# Mutations in a nanobody designed against an HTH LytTR-type domain

The starting design was a 120-residue nanobody (VHH) modelled against strands and loops of an HTH LytTR-type domain-containing protein from Bacteroidota.

Target sequence: MQSFFFIHLNKQFIRINLHDIKYVEALAHHVKIYTDHGNFIPHLSLKQLETKLPMDLFARVNRSTLVPLQRIVSFDKDTAFLKDKKFSFTDKYKKEFEEKVTILLHQENNAGKTPE

Starting nanobody: QVQLQESGGGLVQAGGSLRLSCAASGSISSFNFIDWDRQAPGKQRELVATILRDGKTFYADSVKGRFTISRDNAKNTVYLQMNSLKPEDTAVYYCNANAVSRDFRARQYWGQGTQVTVSS

Modelled complex:
């Protein structure tokens, strides 16, 4: 699986490296891709983008926001916290997010337990 | 190297209007898109409005119907017309421009910001 993709803008194909993505937000029939090196607004829907991304590395947090798992610093019941930004989960996407990540909890028997 | 300068901020009563300007030192027709962002004290920076090279525009829900982004390529200036202002619109407003240079790097240029204060 490639660690990058190309978007079409202004008669050019522009490389976007997955590790550079901070988060993605929907703008009607476009997405705004925020990266460490600048931002892009290709004519793609969030759903179209999701069909091309390795979704074991990304999580939808709500109807309009997609976040790389590696960029989530912490979360609580309602909110995903990134370095400089926070986003609210909807209930559906919170449950989907929790299925993708490993959560280690203290239990009476500490050995071998993994997040649910 | 492109420089951006915002102007047009100030103190205005609720319900009033302001027009912000973002003047560029170079041609704005070459940018992929130009944004207005804002940041209120103690709050995270948020996107307010975007204008693409082809003229399509996008707005945050909180300002839709009240704010209009536009540009004048001949004057190398982007505008934000702000109508029906509310106290919650109080913030420093920043313009920023986004391009992809011939060296395959995205370039983003920021202004210094202009203060908008809406009194109740």
């Amino acid at each position: 699986m490639q660690s990058f993709f190309f978007i079409h803008l202004n008669k050019q194909f522009i490389r976007i490296n997955l590790h550079d993505i901070k988060y993605v937000e929907a703008l009607a029939h476009h997405v705004k891709i925020y990266t460490d090196h600048g931002n892009f607004i290709p004519h793609l829907s969030l759903k179209q983008l999701e069909t091309k991304l390795p979704m074991d590395l990304f999580a939808r947090v709500n109807r309009s926001t997609l976040v790389p798992l590696q960029r989530i610093v912490s979360f609580d019941k309602d909110t995903a916290f990134l370095k400089d930004k926070k986003f609210s989960f909807t209930d559906k996407y919170k449950k989907e997010f929790e299925e993708k990540v490993t959560i280690l909890l203290h239990q009476e028997n500490n050995a071998g337990k993994t997040p649910e | 190297q492109v420089q951006l300068q915002e102007s047009g901020g100030g103190l205005v009563q609720a319900g009033g209007s302001l027009r912000l300007s973002c003047a560029a030192s170079g041609s704005i027709s070459s940018f992929n898109f130009i944004d207005w962002d804002r940041q209120a004290p103690g709050k995270q920076r948020e996107l307010v409005a975007t204008i693409l090279r082809d003229g399509k525009t996008f707005y945050a829900d909180s300002v839709k119907g009240r704010f209009t982004i536009s540009r004048d390529n001949a004057k190398n200036t982007v505008y934000l017309q702000m109508n029906s202002l509310k106290p919650e619109d109080t913030a420093v407003y920043y313009c920023n421009a986004n391009a992809v240079s011939r060296d395959f790097r995205a370039r983003q240029y920021w202004g210094q910001g202009t203060q908008v204060t809406v009194s109740s």

Residues are numbered sequentially along each chain, not by an antibody scheme. In CDR1, Phe33 lay against target Lys32, Asn39, Phe40 and Ile41, Asn32 hydrogen-bonded to target Asn10, and Asp35 formed a salt bridge with target Lys32. CDR2 met target Asn10, Leu27, Ala28, His30 and Ile41, while CDR3 covered target Gly38 and Phe40. Framework Gln44 and Arg45 hydrogen-bonded to target Lys86 and Lys85, respectively.

All structures and outcomes were computed rather than measured, by predicting each complex and comparing interface scores. Each mutant was made from, and judged against, the best design so far, called the parent sequence.

## N32A and L52I

Binder Asn32 had hydrogen-bonded to target Asn10, and binder Leu52 had rested on target Ile41. The double mutant underperformed badly in silico. It could not be placed reliably on the target, so the effects of removing the amide and rebranching the leucine remained unresolved.

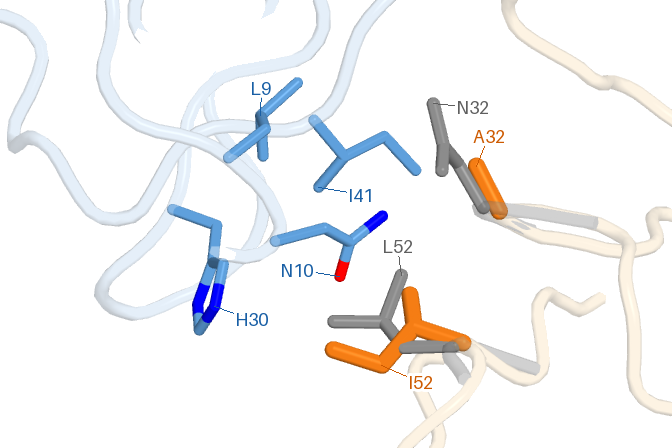
N32A and L52I, with old side chains in gray, new ones in orange, and target Leu9, Asn10, His30 and Ile41 in blue. Dashes in these pictures mark polar contacts in a single prediction; a bond that most other predictions lack is treated as absent in the text.

## F33L, F58T and A106L

Binder Phe33 had contacted target Lys32 and Asn39 through Ile41; binder Phe58, target Leu27, Ala28 and His30; and binder Ala106, target Gly38 and Phe40. By the score, this mutant was far inferior. No dependable arrangement emerged, perhaps because two aromatic surfaces were removed together.

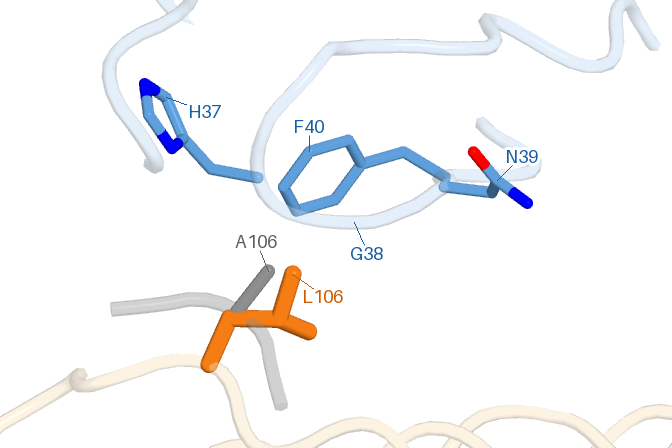
A106L, overlaid on the earlier design's pose, beside target His37, Gly38, Asn39 and Phe40.

## V100Y

In CDR3, Val100 had leaned on target Phe40. The tyrosine mutant outperformed the starting design in silico and became the parent sequence. Tyr100 kept that contact and also reached target Leu9 and Ile14, although binder Arg53 loosened from target Asn10. The larger ring probably covered hydrophobic surface beyond valine's reach.

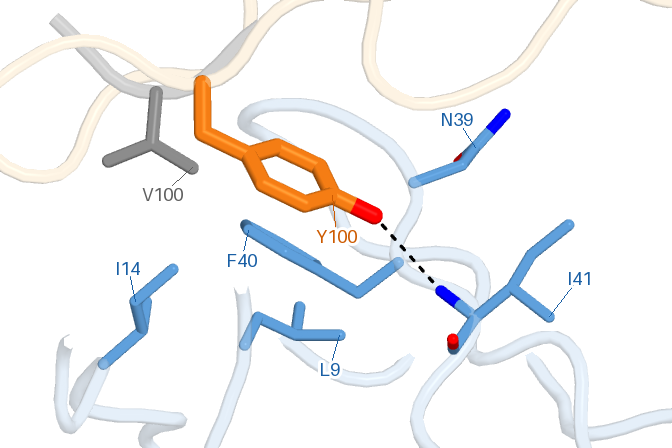
V100Y among target Leu9, Ile14, Asn39, Phe40 and Ile41.

## R53S, R105G and A106G

Binder Arg53 and Arg105 had only grazed target Asn10 and His37, respectively. Binder Ala106 had touched target Gly38 and Phe40 and shared a backbone hydrogen bond with target His37. The mutant was superior by the score, and all three mutations were carried forward.

Ser53 still skimmed target Asn10, Gly105 made no lasting contact, and Gly106 kept just the backbone bond. Binder Tyr100 exchanged target Leu9 for Gln12. Shedding long, charged side chains with little to hold may have helped, but this mutant alone could not assign the credit.

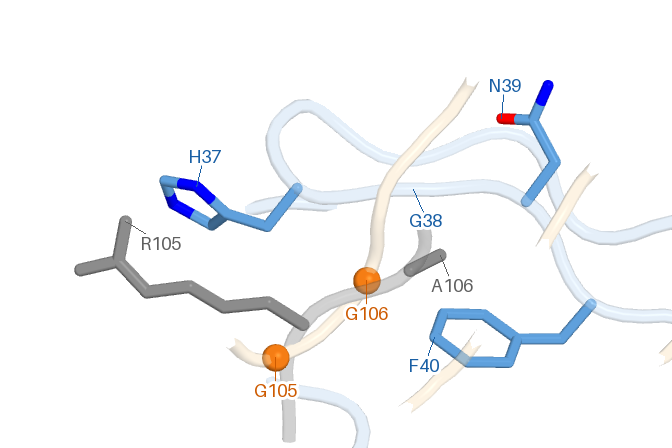
A106G and R105G near target His37, Gly38, Asn39 and Phe40.

## F33M, L52I and G106V

Binder Phe33 and Leu52 had both met target Ile41, with Phe33 extending to target Lys32, Asn39 and Phe40, while binder Gly106 had bonded to target His37. This combination underperformed in silico. Val106 lost the backbone bond and settled against target Phe40, which binder Met33 and Tyr100 no longer touched, and Ile52 scarcely reached target Ile41. New hydrogen bonds to target Gln12 and Asn39 apparently did not compensate.

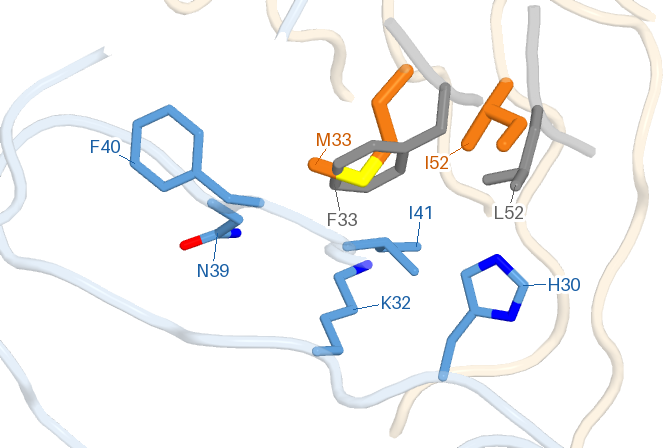
F33M and L52I with target His30, Lys32, Asn39, Phe40 and Ile41.

## K56R, F58V and Y100F

In CDR2, Lys56 had lain on target His30, and Phe58 on target Leu27, Ala28 and His30. Binder Tyr100 had covered target Gln12, Ile14 and Phe40. The result was far inferior by the score, and its placement was uncertain. Losing the Phe58 ring was the largest chemical change and a plausible, unproven cause.

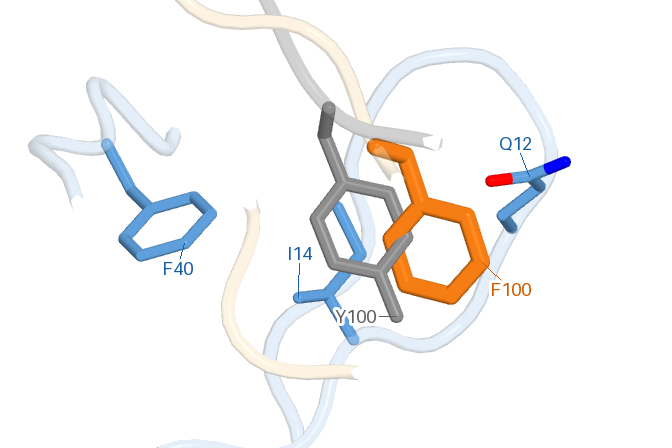
Y100F beside target Gln12, Ile14 and Phe40.

## F33P, L52F and F58Y

Binder Phe33 and Leu52 had shared target Ile41, while binder Phe58 had sat on the target's Leu27 patch. In silico, the mutant underperformed by a wide margin. It yielded no trustworthy complex. Proline might have distorted CDR1, or the larger CDR2 side chains might have crowded the interface.

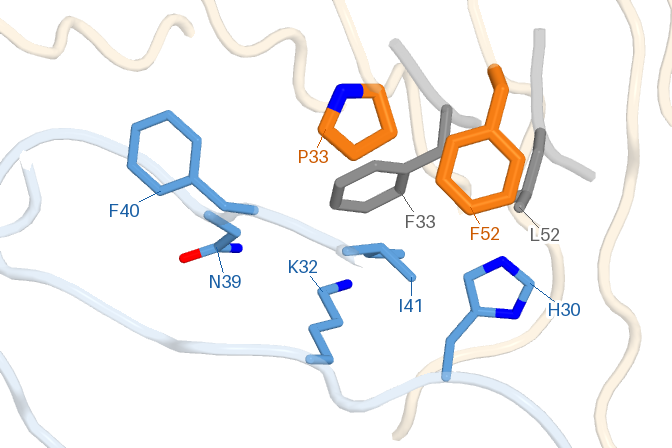
F33P and L52F near target His30, Lys32, Asn39, Phe40 and Ile41.

## T50Y and F58L

In CDR2, Thr50 had brushed target Ile41, and Phe58 had covered target Leu27, Ala28 and His30. The pair proved greatly inferior by the score. With no reliable placement to inspect, crowding by tyrosine and poorer coverage by leucine were only possibilities.

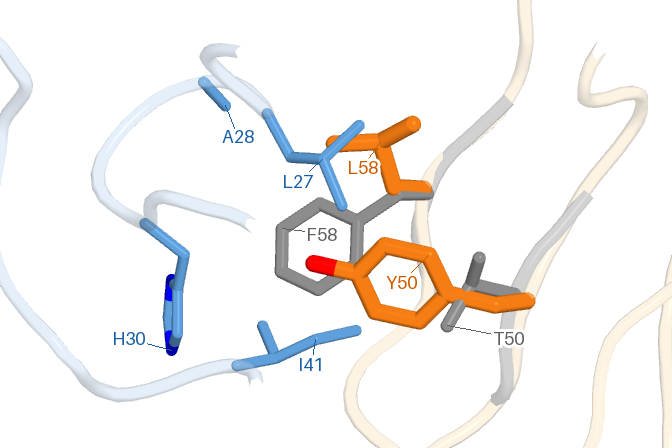
F58L and T50Y, overlaid on the earlier design's pose, with target Leu27, Ala28, His30 and Ile41.

## Y100R, G106A and Q108R

In CDR3, Tyr100 had spanned target Gln12, Ile14 and Phe40, Gly106 had bonded to target His37, and Gln108 had skimmed target Asn39. The mutant underperformed severely in silico, and its position was poorly defined. A charged Arg100 may have suited that largely hydrophobic patch badly, though it was not tested alone.

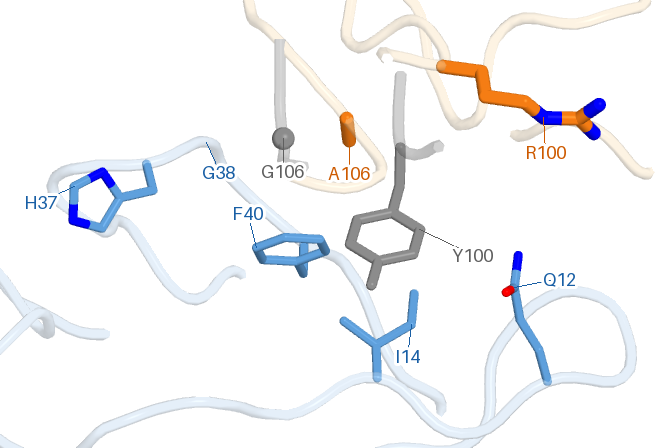
Y100R and G106A, overlaid on the earlier design's pose, with target Gln12, Ile14, His37, Gly38 and Phe40.

## F33Y, L52N and S53T

Binder Phe33 and Leu52 had both pressed on target Ile41, and binder Ser53 had lightly touched target Asn10. By the score, the mutant was much inferior to the parent sequence. No convincing complex was predicted; placing polar Asn52 by the target's isoleucine could have contributed.

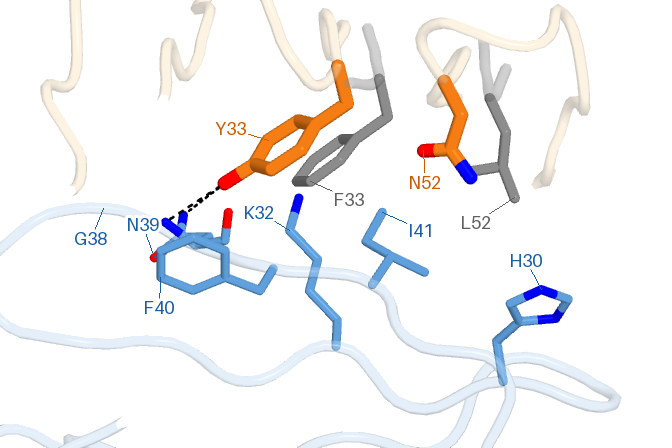
F33Y and L52N beside target His30, Lys32 and Gly38 through Ile41.

## S53R

This mutation restored the original arginine at binder Ser53, which had made only glancing contact with target Asn10. The reversion underperformed heavily in silico. Arg53 hydrogen-bonded to target Asn10, but the nanobody shifted: its Tyr100 left target Ile14 and Phe40, and its Gly106 lost the bond to target His37. Accommodating the long side chain seemed to cost more valuable CDR3 contacts.

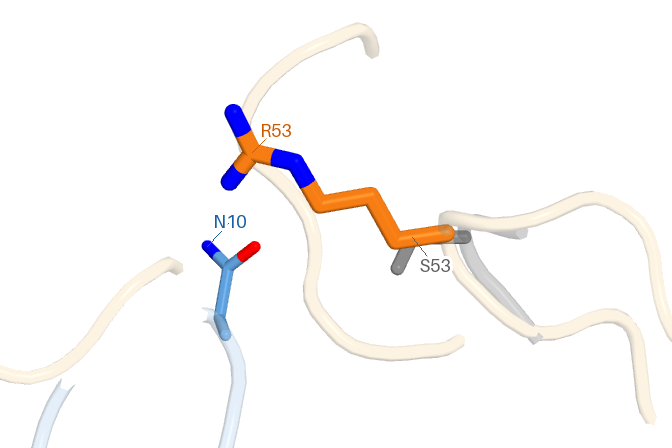
S53R next to target Asn10.

## Y100L

Binder Tyr100 had lain across target Gln12, Ile14 and Phe40. Leucine there was far inferior by the score. It retained target Ile14 and Phe40 but lost Gln12, while binder Asn98 gained a hydrogen bond to the backbone of target Asn39. Tyrosine's reach probably mattered, although these modest changes did not fully explain so large a drop.

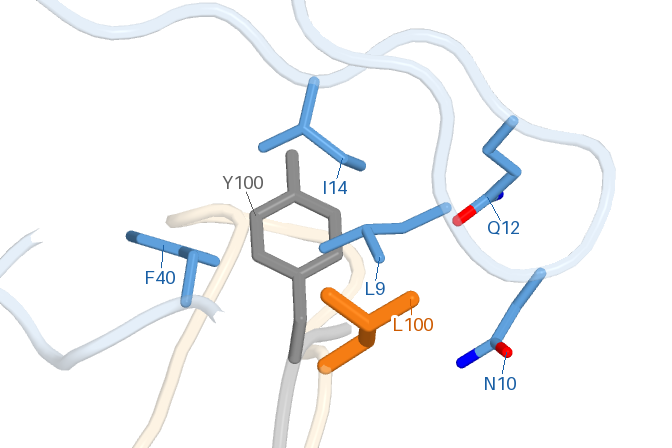
Y100L among target Leu9, Asn10, Gln12, Ile14 and Phe40.

## N32Y, F33G and S53N

Binder Asn32 had bonded to target Asn10, which binder Ser53 grazed, and binder Phe33 had covered target Lys32 and Asn39 through Ile41. The mutant underperformed in silico. Gly33 held no stable contact, while Tyr32 met target Leu9 and Phe40 and bonded to the target's Asn39 backbone, perhaps partly replacing the missing ring. Binder Tyr100 lost target Phe40, and the bond to target His37 passed from binder Gly106 to Arg107.

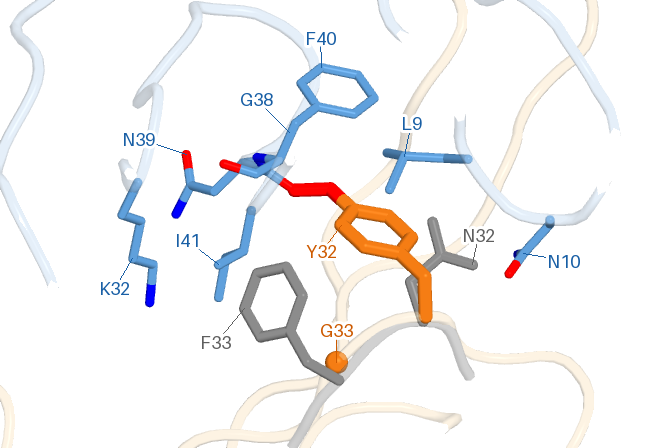
N32Y and F33G with target Leu9, Asn10, Lys32 and Gly38 through Ile41.

## F58I, Y100L and G106S

Binder Phe58 had touched target Leu27, Ala28 and His30; binder Tyr100, target Gln12, Ile14 and Phe40; and binder Gly106, the target's His37 backbone. Together the mutations were inferior by the score. Ile58 lost target Ala28, and Leu100 lay against target Asn10 and Phe40. Ser106 kept the backbone bond, added one to target Asn39 and touched target Phe40. Reduced coverage by the two aliphatic replacements probably outweighed such gains.

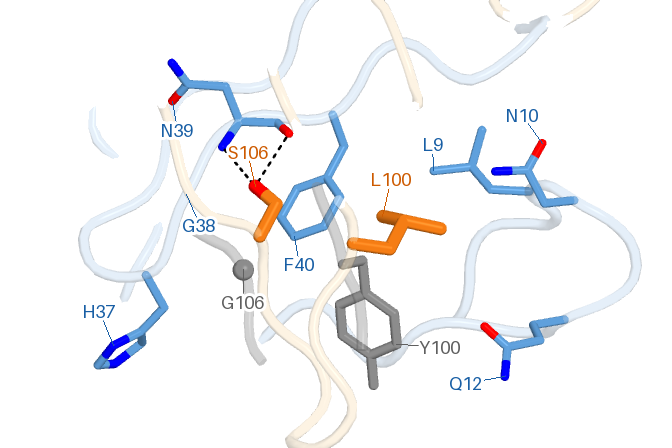
Y100L and G106S near target Leu9, Asn10, Gln12 and His37 through Phe40.

## T50E and N98S

Binder Thr50 and Asn98 had made marginal contact with target Ile41 and Asn39, respectively. The mutant underperformed sharply in silico and could not be positioned with confidence. A carboxylate beside the target's isoleucine may have been costly to bury.

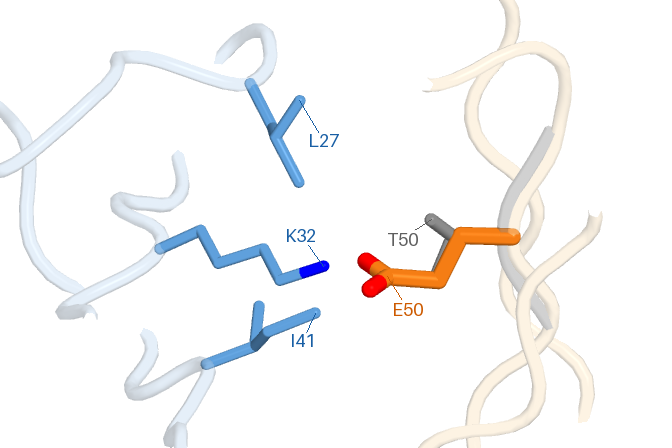
T50E, overlaid on the earlier design's pose, beside target Leu27, Lys32 and Ile41.

## F104R and R107Y

In CDR3, Phe104 had made no persistent target contact, and Arg107 had just reached target His37. This mutant was superior by the score and became the parent sequence. Arg104 likewise had no steady partner, and Tyr107 only brushed target Gly38, so the contacts did not explain the gain.

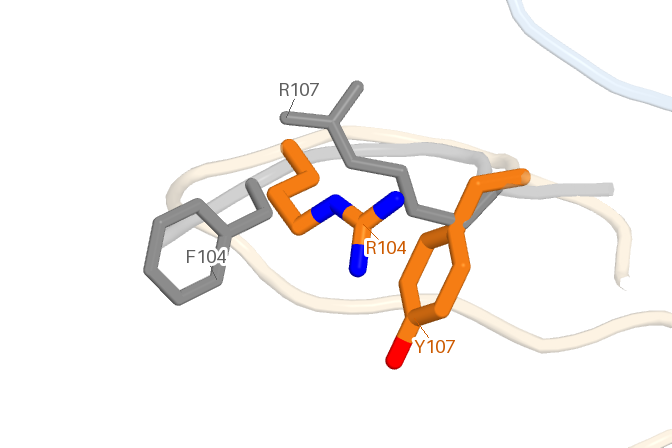
F104R and R107Y, with no target residue close enough to be drawn.

## N98Y

Binder Asn98 had sat at the edge of contact with target Asn39. In silico, the tyrosine mutant underperformed by a large margin. The prediction gave no reliable placement, suggesting too little room for a bulky ring here.

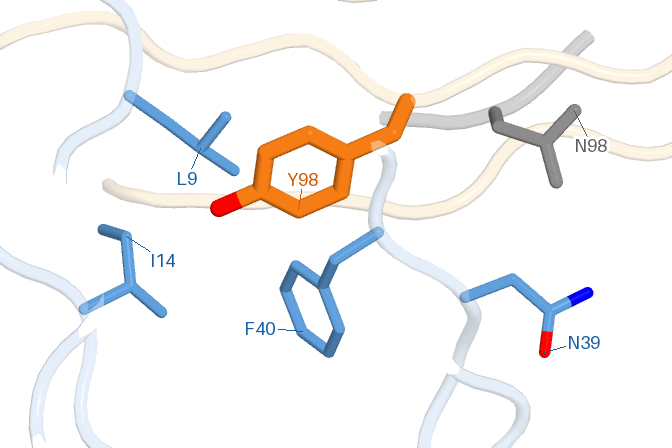
N98Y with target Leu9, Ile14, Asn39 and Phe40.

## F33Y and Y100M

Binder Phe33 and Tyr100 had both contacted target Phe40, with Tyr100 extending to target Gln12 and Ile14. The mutant was inferior by the score. Tyr33 kept the old ring's contacts and added a hydrogen bond to the target's Asn39 backbone. However, Met100 lost target Phe40 and binder Gly106 lost its bond to target His37, which may have mattered more.

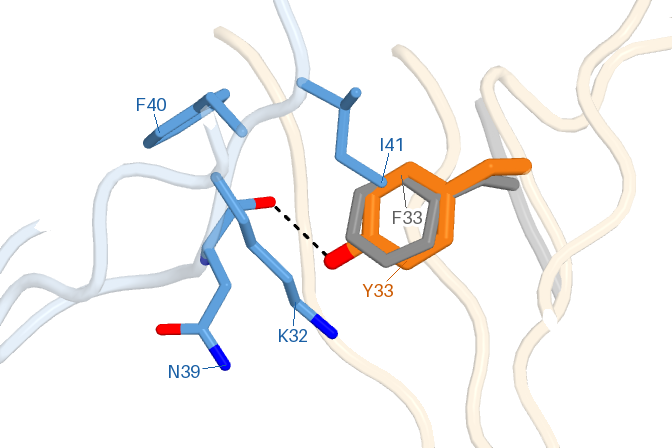
F33Y against target Lys32, Asn39, Phe40 and Ile41.

## F33N, Y100F and Q108E

Binder Phe33 had covered target Lys32 and Asn39 through Ile41, binder Tyr100 had spanned target Gln12, Ile14 and Phe40, and binder Gln108 had grazed target Asn39. The mutant was about level by the score, and the parent sequence was retained.

Asn33 touched target Ile41 and, like binder Asn96 and Asn98, hydrogen-bonded to target Asn39. Glu108 met target Gly38, and binder Ser53 bonded to target Asn10. Phe100 lacked the target Phe40 contact, and the bond to target His37 disappeared. The new polar contacts seemed to balance these losses.

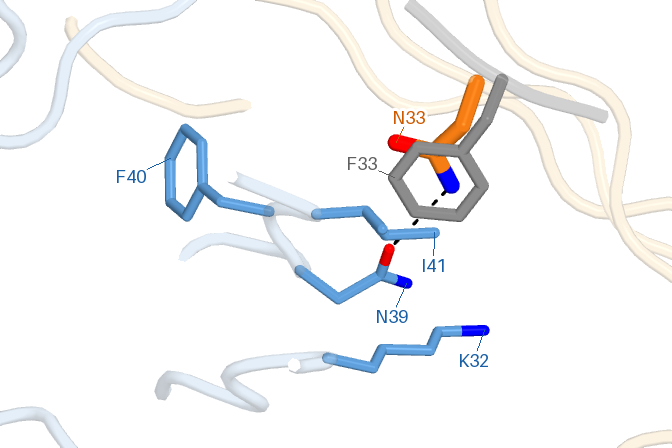
F33N beside target Lys32, Asn39, Phe40 and Ile41.

## The final design and what the predictions favored

The best design carried R53S, V100Y, F104R, R105G, A106G and R107Y. It was far superior to the starting design by the score, and its interface was predicted with confidence.

Final nanobody: QVQLQESGGGLVQAGGSLRLSCAASGSISSFNFIDWDRQAPGKQRELVATILSDGKTFYADSVKGRFTISRDNAKNTVYLQMNSLKPEDTAVYYCNANAYSRDRGGYQYWGQGTQVTVSS

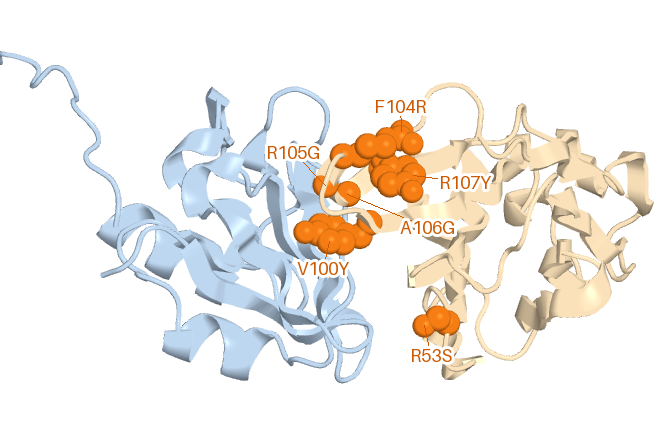
The whole final complex, with the target pale blue, the binder pale orange and side chains that differ from the start as orange spheres.

The predictions favored two binder aromatics around target Phe40: Tyr100, extending to target Gln12 and Ile14, and Phe33, extending to target Lys32, Asn39 and Ile41. Tyrosine had the clearest support, outperforming both valine and leucine in single-mutation comparisons. Phe33 was dispensable only in a combination that added hydrogen bonds to target Asn39.

They also favored keeping binder Phe58 on target Leu27, Ala28 and His30, and hydrophobic binder Leu52 on target Ile41, though neither was mutated alone. Binder Leu47 and Lys56 added contacts with target Leu27 and His30, respectively. Small residues suited binder positions 53 and 106, the latter bonding through its backbone to target His37. The remaining polar links joined binder Asn32 to target Asn10, binder Asp35 to target Lys32, and framework Gln44 and Arg45 to target Lys85 and Lys86.

The predictions argued against arginine at binder position 53, tyrosine at 98 and leucine at 100, and less certainly against bulk or charge at 50. Extra hydrogen bonds never produced a superior design when they came with a loss of aromatic contacts.